# Substitutions in a nanobody designed against a GYD domain-containing protein

Target, GYD domain-containing protein: MLFITCVRVNPGKVEEARKFGDKILKAPPKGVKFLHVYHTLGRYDALWIYEAEDPKLIEEFLHQSRDVATTETWVALKREI

Starting nanobody (binder), numbered sequentially along the chain: QVQLVESGGGLVQPGGSLRLSCAASGSNDDIVFSGWYRQAPGKQRELVAHISWIGTTYYADSVKGRFTISRDNAKNTVYLQMNSLKPEDTAVYYCNEADGYADEDGYITDAESESWGQGTQVTVSS

Structure prediction before any mutation:
């Protein structure tokens, strides 16, 4: 199952958010595979694209991120082109 | 700088249990893994278990099913519950925290920040 998370760093939390992202990449949650991670130049500060078998696998790290960032997460389906 | 203090070691009979504690003084938000290594006389230090920042656990094959690692974030403490102890588990057990990456065998590589405790003796003999 494909997920997309858009990240907006909380005011004054730039370094903390960067450190939190580094921890996720160094030791991802079990059953979660990060495919693409982008810094973005607009409303959001980052875009994370990843796979997990179950939404429950990502719940904990999304909840822990709330101290440093505001996020929105979607389930995504690849469109044939 | 984080200081790690182990406790809970001691002498126990085969088949017995011990619970090791590792209390961290201060905090380091960069820490990715917290864990336990052990060193028996005349042997190299070996990984026993670690737990990631998000709660994912790893165990060496020799302790899998017998040992359980856990963390209490409120107390800044990592525990190793050791059950069904064998004479082969006799060693000095060291607590470790690091910000590196885990390799295929669970060992931490490329750590920029790493801390070790002083060690606690575990002796399993009849």
């Amino acid at each position: 199952m494909l997920f997309i998370t858009c990240v907006r760093v909380n005011p004054g939390k730039v370094e903390e958010a960067r450190k939190f992202g580094d921890k996720i990449l160094k030791a991802p949650p079990k059953g979660v595979k990060f495919l693409h991670v982008y810094h973005t130049l607009g409303r959001y500060d980052a875009l994370w694209i990843y796979e997990a078998e179950d939404p429950k696998l990502i719940e904990e790290f999304l909840h822990q991120s709330r101290d440093v960032a505001t996020t929105e997460t979607w389930v995504a389906l690849k469109r044939e082109i | 700088q984080v200081q790690l203090v182990e406790s809970g070691g001691g002498l126990v009979q085969p088949g017995g249990s011990l619970r090791l504690s590792c209390a961290a003084s201060g905090s380091n938000d960069d820490i990715v893994f917290s864990g336990w290594y052990r060193q028996a006389p005349g042997k190299q230090r070996e990984l026993v278990a670690h737990i990631s920042w998000i709660g994912t656990t790893y165990y060496a094959d020799s302790v899998k099913g017998r040992f359980t690692i856990s963390r209490d974030n409120a107390k800044n403490t990592v525990y190793l519950q050791m059950n069904s102890l064998k004479p082969e588990d006799t060693a000095v057990y060291y607590c470790n925290e690091a910000d590196g990456y885990a390799d295929e065998d669970g060992y931490i590589t490329d750590a920029e920040s790493e801390s070790w405790g002083q060690g606690t003796q575990v002796t399993v003999s009849s």

All structures and binding outcomes here come from computation, and none has been measured.

## 1. I54L

I54L in CDR2 leaves computed binding about level with the starting design, which remains the running best. Binder I54 lies against target P29, E60 and F61, whereas leucine keeps only the P29 contact. The position appears to tolerate either branching pattern in a hydrophobic side chain of this size.

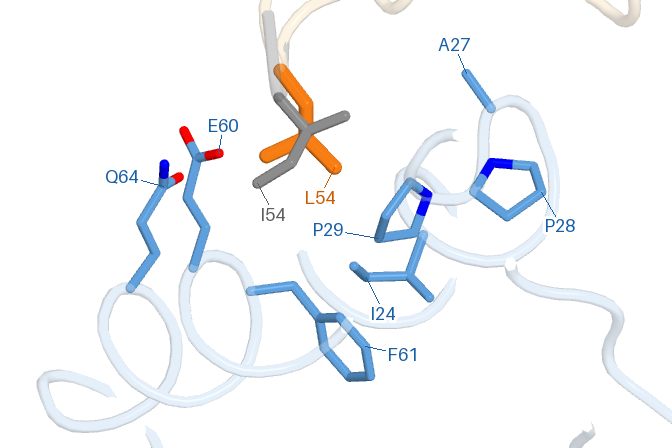
I54L near target P29, E60 and F61, with the old side chain gray, the new one orange and target residues blue. Here and below, any dashes link polar atoms that lie close in one sampled model; the text goes by what most predictions agree on, which may be fewer bonds.

## 2. Y101W

Y101W in CDR3 is predicted to be harmful and is dropped. Binder Y101 rests against target K26, whose long aliphatic stem suits an aromatic partner. The variant has no reliable docked structure, so it is only an inference that the larger indole fits poorly here.

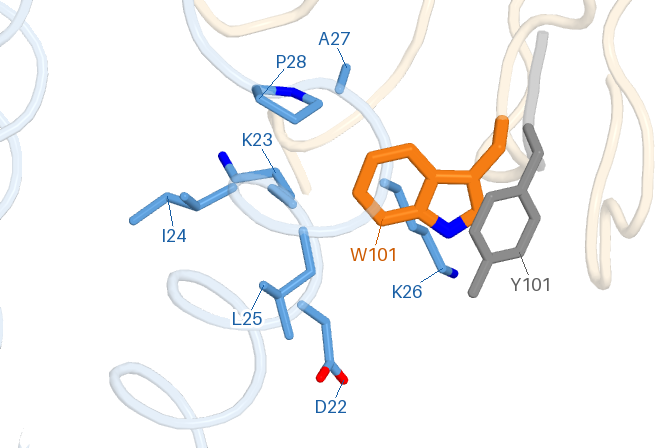
Y101W laid onto the earlier design's pose, near target K23, K26 and A27.

## 3. W53F/A102S

W53F/A102S is predicted to be harmless but offers no gain. In CDR2, binder W53 contacts target F20, K23 and I24 and hydrogen-bonds to the backbone of K23 and A27. Phenylalanine keeps the nonpolar contacts but has no hydrogen-bond donor. In CDR3, S102 grazes target K26, where alanine had no stable contact. Binder I31 gains a backbone hydrogen bond to target K23, binder I54 trades target P29 for Q64, and binder D30 stops resting on target K19.

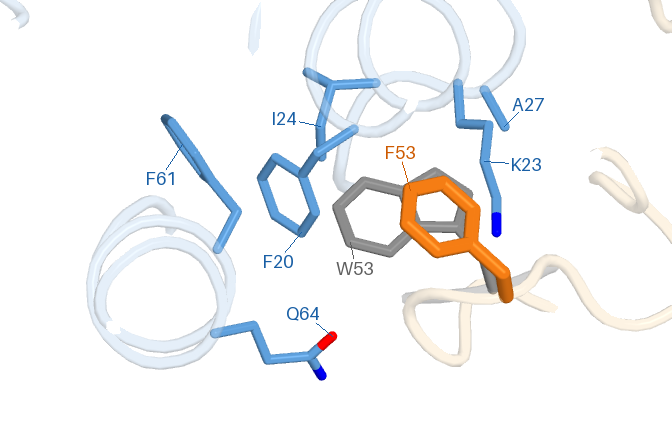
W53F near target F20, K23 and I24.

## 4. W53F

With W53F alone, computed binding again holds steady, and the running best is unchanged. The phenyl ring still covers target F20, K23 and I24, and the binder I31 hydrogen bond reappears. Binder D30 and I54 lose their close fit with target K19 and E60, respectively. Tryptophan's hydrogen bonds thus seem dispensable, or their loss is offset.

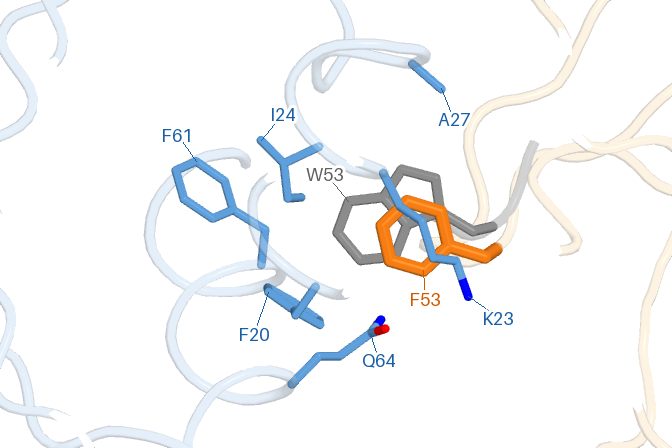
W53F beside target F20, I24 and A27.

## 5. D29Q/W53Y

D29Q/W53Y is strongly disfavored by the calculation. In CDR1, binder D29 has a backbone hydrogen bond to target K23, and glutamine removes a negative charge beside this lysine-rich helix. Tyrosine at binder position 53 may push a hydroxyl into the largely nonpolar patch at target F20 and I24. No dependable complex emerges, and either substitution could be responsible.

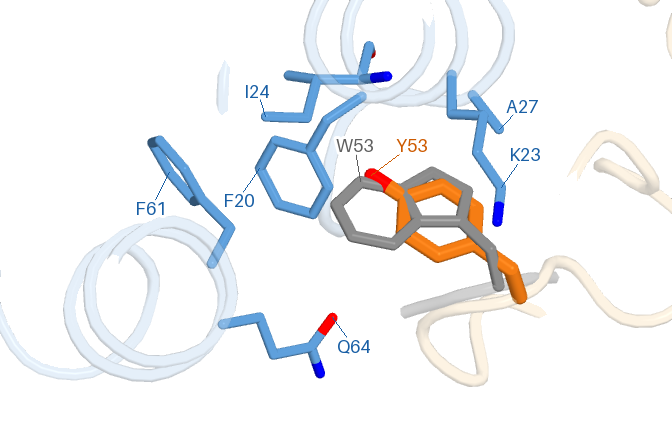
W53Y near target F20, K23 and I24.

## 6. D105N

D105N in CDR3 makes no appreciable difference to computed binding and is not kept. Neither aspartate nor asparagine holds a stable contact with the target, so this charge probably contributes little.

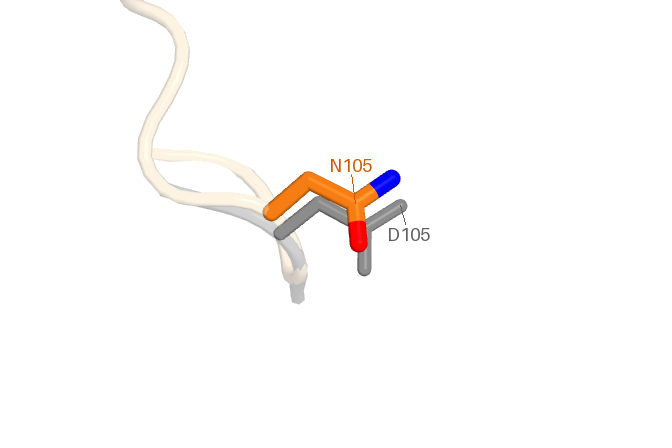
D105N, with no target residue close enough to be drawn.

## 7. D30V/D99E

Computed binding goes down sharply with D30V/D99E. Valine cannot form the salt bridge that binder D30 makes with target K19. Binder D99, in CDR3, has a backbone hydrogen bond to target K26, and glutamate keeps its charge but carries it farther out. The variant's placement is uncertain, and the two effects cannot be separated.

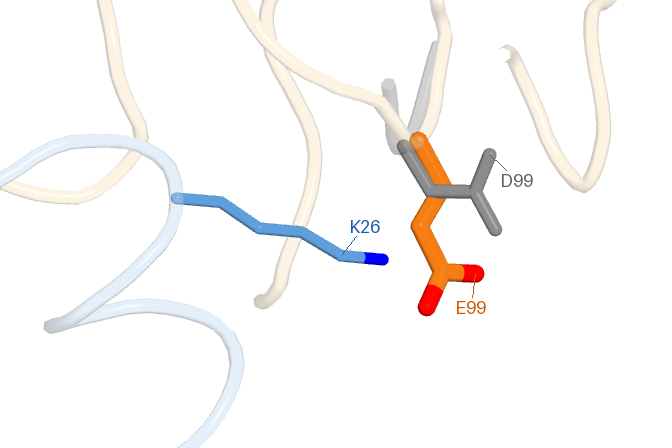
D99E laid onto the earlier design's pose, near target K26.

## 8. W53F/A111I

W53F/A111I is predicted to bind better and becomes the running best. Binder F53 retains target F20, K23 and I24, binder I31 hydrogen-bonds to target K23, and binder D99 gains a salt bridge with target K26. Binder D30, V32 and I54 lose their close fit with target K19, A27 and E60, respectively.

Since W53F alone is neutral, the gain seems to require A111I. Yet neither alanine nor isoleucine at this CDR3 position has a stable target contact, so any effect is presumably indirect, perhaps through loop shape.

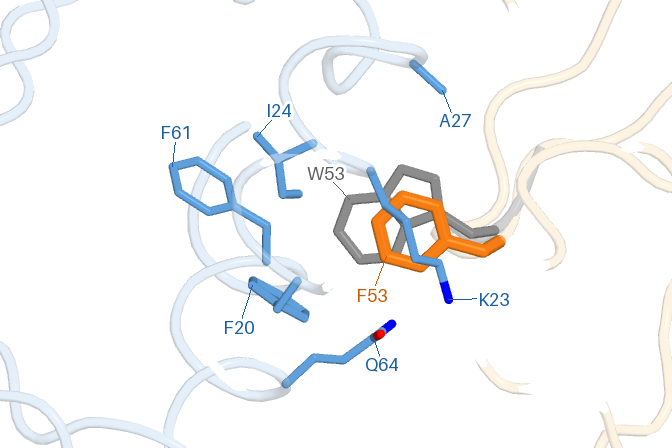
W53F facing target F20, K23 and I24.

## 9. F53E

The F53E variant is predicted to bind far worse than the running best and cannot be docked reliably. Glutamate replaces the ring lying on target F20, I24 and K23 with a carboxylate. Despite the nearby lysine, the patch appears to need nonpolar cover, and burying a charge there would be costly.

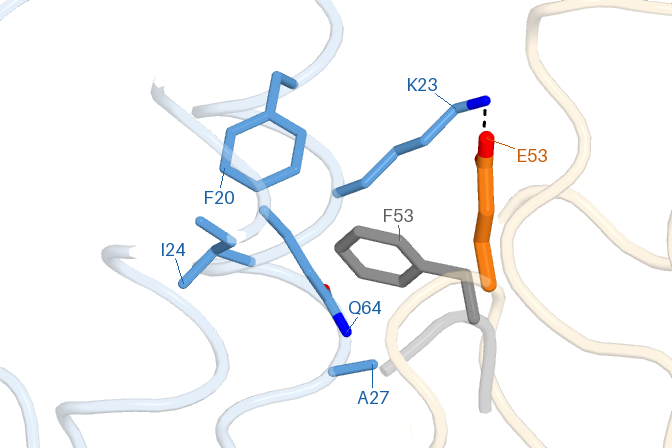
F53E near target F20, K23 and I24.

## 10. D29T/F33Y/D99G

D29T/F33Y/D99G brings a large fall in computed binding and yields no trustworthy complex. Threonine removes the charge of binder D29, whose hydrogen bond reaches target K23. Tyrosine adds a hydroxyl to binder F33, which sits against target A27. Glycine eliminates the binder D99 salt bridge with target K26 and may loosen CDR3. Any of these could contribute.

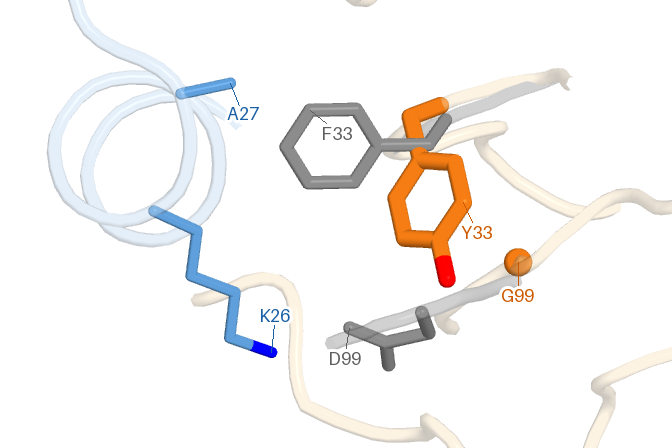
F33Y and D99G laid onto the earlier design's pose, near target K26 and A27.

## 11. V32L/F53Y/E112P

The calculation heavily disfavors V32L/F53Y/E112P. Binder V32 fits against target K23 and K26, where leucine may be too long. Tyrosine adds polarity to the ring facing target F20 and I24, and proline constrains CDR3 where binder E112 brushes target K26. With no settled binding mode, the cause remains open.

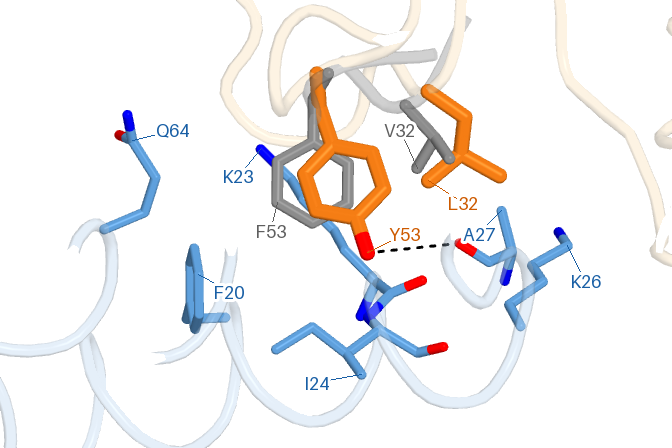
F53Y and V32L near target F20, K23, I24 and K26.

## 12. V32I/T56Y

V32I/T56Y is predicted to be very harmful and likewise lacks a reliable complex. Isoleucine enlarges binder V32 beside target K23 and K26, while tyrosine greatly enlarges binder T56, a CDR2 residue resting on target K30. Crowding at either site is plausible.

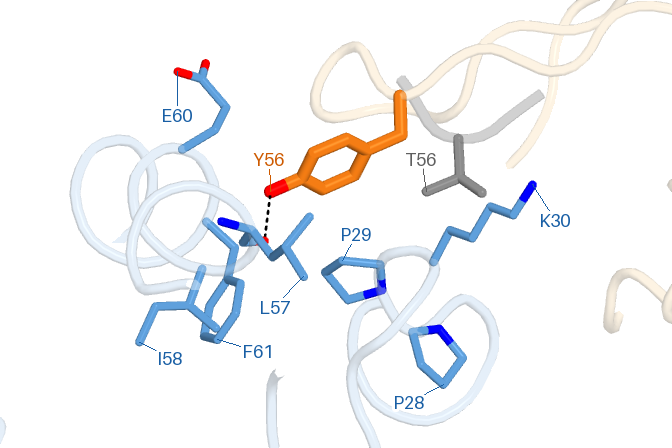
T56Y near target P28, P29 and K30.

## 13. T56D

Computed binding goes up with T56D, which joins W53F/A111I in the running best. Aspartate preserves threonine's contact with target K30 and adds a hydrogen bond to that residue's backbone, although binder I31 loses its bond to target K23. A short carboxylate is a good hydrogen-bond acceptor, and its charge probably suits the neighboring lysine.

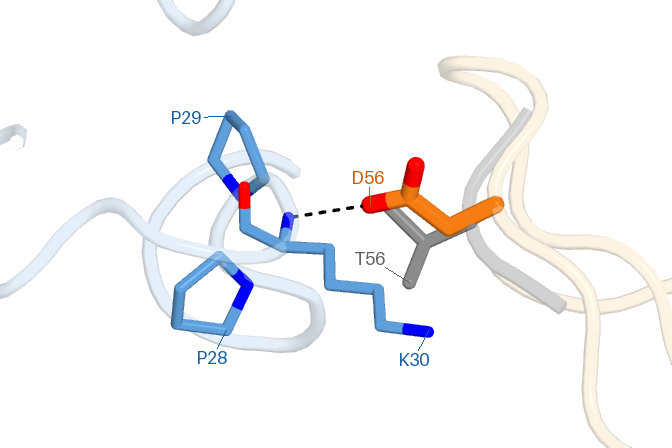
T56D near target P28, P29 and K30.

## 14. D30Q/I54L/D56Y

D30Q/I54L/D56Y is predicted to bind much worse, and its position on the target is unresolved. Glutamine forfeits the binder D30 salt bridge with target K19. Leucine reshapes binder I54, now against target E60, F61 and Q64, and tyrosine replaces the aspartate bonded to target K30. I54L was neutral earlier, so the loss of the acidic residues or the tyrosine's bulk is the likelier cause.

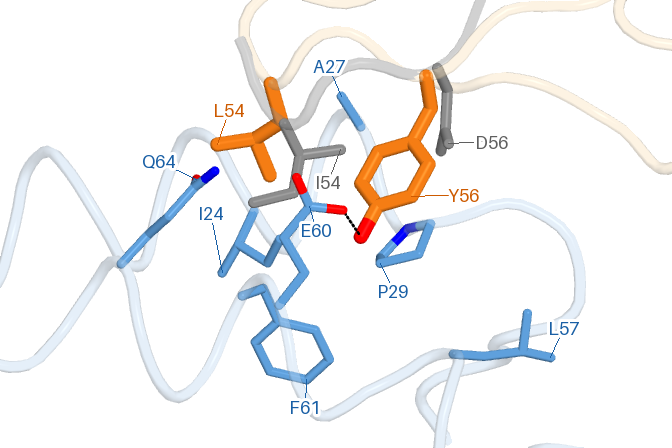
I54L and D56Y near target P29, E60, F61 and Q64.

## 15. I54L/Y58N/A102S

I54L/Y58N/A102S is favored by the calculation and becomes the running best. Binder residue 54 moves from target E60, F61 and Q64 to a more hydrophobic set, I24, P29 and F61. In CDR2, N58 hydrogen-bonds to target K30, where tyrosine had no stable contact. Binder S102 forms a main-chain hydrogen bond with the backbone of target K26, which alanine only grazed.

Binder E104 also bonds backbone to backbone with target G31 and leans on target K33, and binder I31 regains its bond to target K23. Binder D30 loses its salt bridge with target K19, and binder V32 leaves target K26. I54L and A102S brought no gain in earlier variants and Y58N is untested alone, so the credit belongs to the combination.

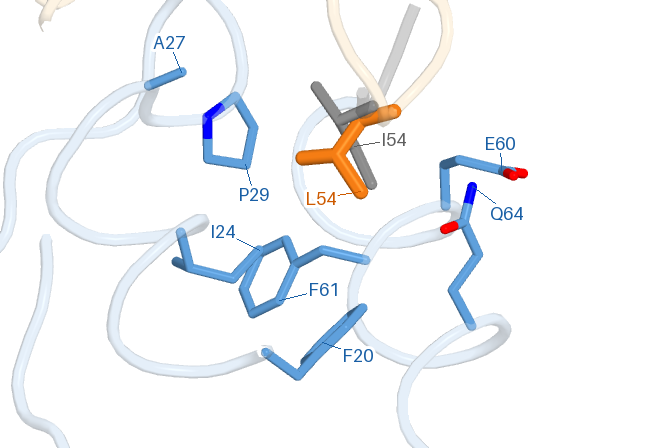
I54L near target I24, P29 and F61.

## 16. D56S

D56S lowers computed binding and is not adopted. Serine only skims target K30, losing aspartate's charge and its hydrogen bond to the backbone. Binder L54 gains contacts with target F20 and Q64, including a backbone hydrogen bond to Q64, while binder E104 leaves target K33. A small polar group alone appears insufficient at position 56.

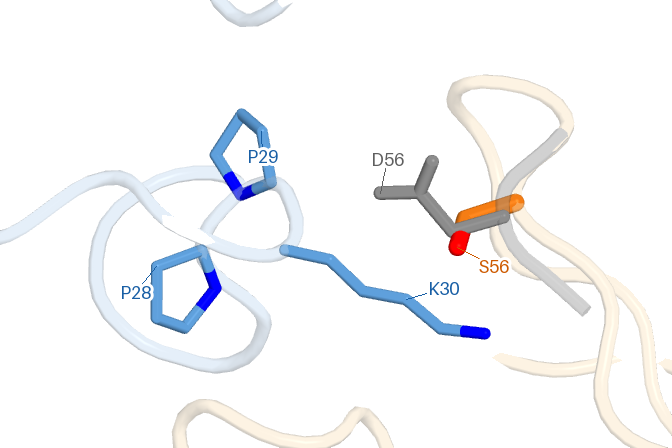
D56S near target P28, P29 and K30.

## 17. D56T/Y107D

D56T/Y107D is predicted to bind worse, so the running best stands. Threonine makes only glancing contact with target P29 and K30. Binder T57 and N58 lose their hydrogen bonds to target K30, and binder E104 loses its bond to target G31. Binder D30 and V32 recover their contacts with target K19 and K26. Neither residue at CDR3 position 107 engages the target steadily, which, with the earlier results at position 56, points to D56T as the likelier cause.

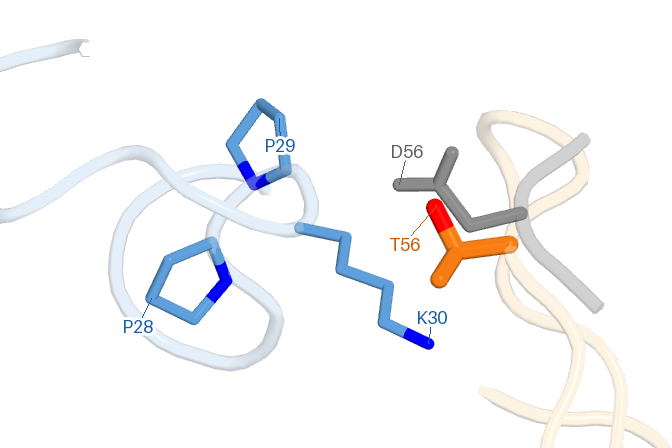
D56T near target P28, P29 and K30.

## The resulting design

The overall best is variant 15, carrying W53F/I54L/T56D/Y58N/A102S/A111I. It is predicted to bind far better than the starting nanobody, with moderate confidence in the modelled interface.

Final sequence: QVQLVESGGGLVQPGGSLRLSCAASGSNDDIVFSGWYRQAPGKQRELVAHISFLGDTNYADSVKGRFTISRDNAKNTVYLQMNSLKPEDTAVYYCNEADGYSDEDGYITDIESESWGQGTQVTVSS

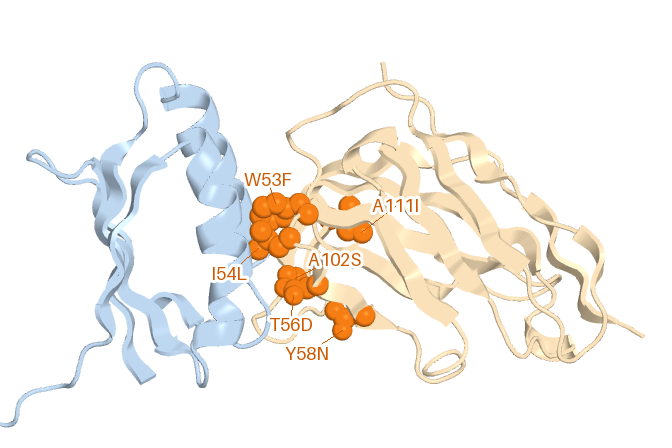
The whole final complex, with the target pale blue, the binder pale orange and side chains that differ from the start as orange spheres.

## What the predictions favor against this target

The predictions favor a nonpolar center bordered by acidic and hydrogen-bonding groups. Binder position 53 suits phenylalanine or tryptophan over target F20, K23 and I24, and position 54 suits a branched aliphatic residue near target P29 and F61. Binder V32 and F33 cover target A27, and binder Y101 lies against target K26.

Around this center, target lysines are the main partners. Binder D29 forms a salt bridge with target K19, as do binder D99 and E112 with target K26. At target K30, aspartate is preferred to serine or threonine in binder position 56, supported by hydrogen bonds from binder T57 and N58. Binder S102 and E104 add main-chain bonds to target K26 and G31.

The calculations most directly disfavor glutamate at binder position 53, tryptophan at 101 and loss of the aspartate at 56. Tyrosine at 53 or 56, larger residues at 32 and loss of the acids at 29, 30 or 99 also warrant caution, although each is disfavored only in combination with other substitutions.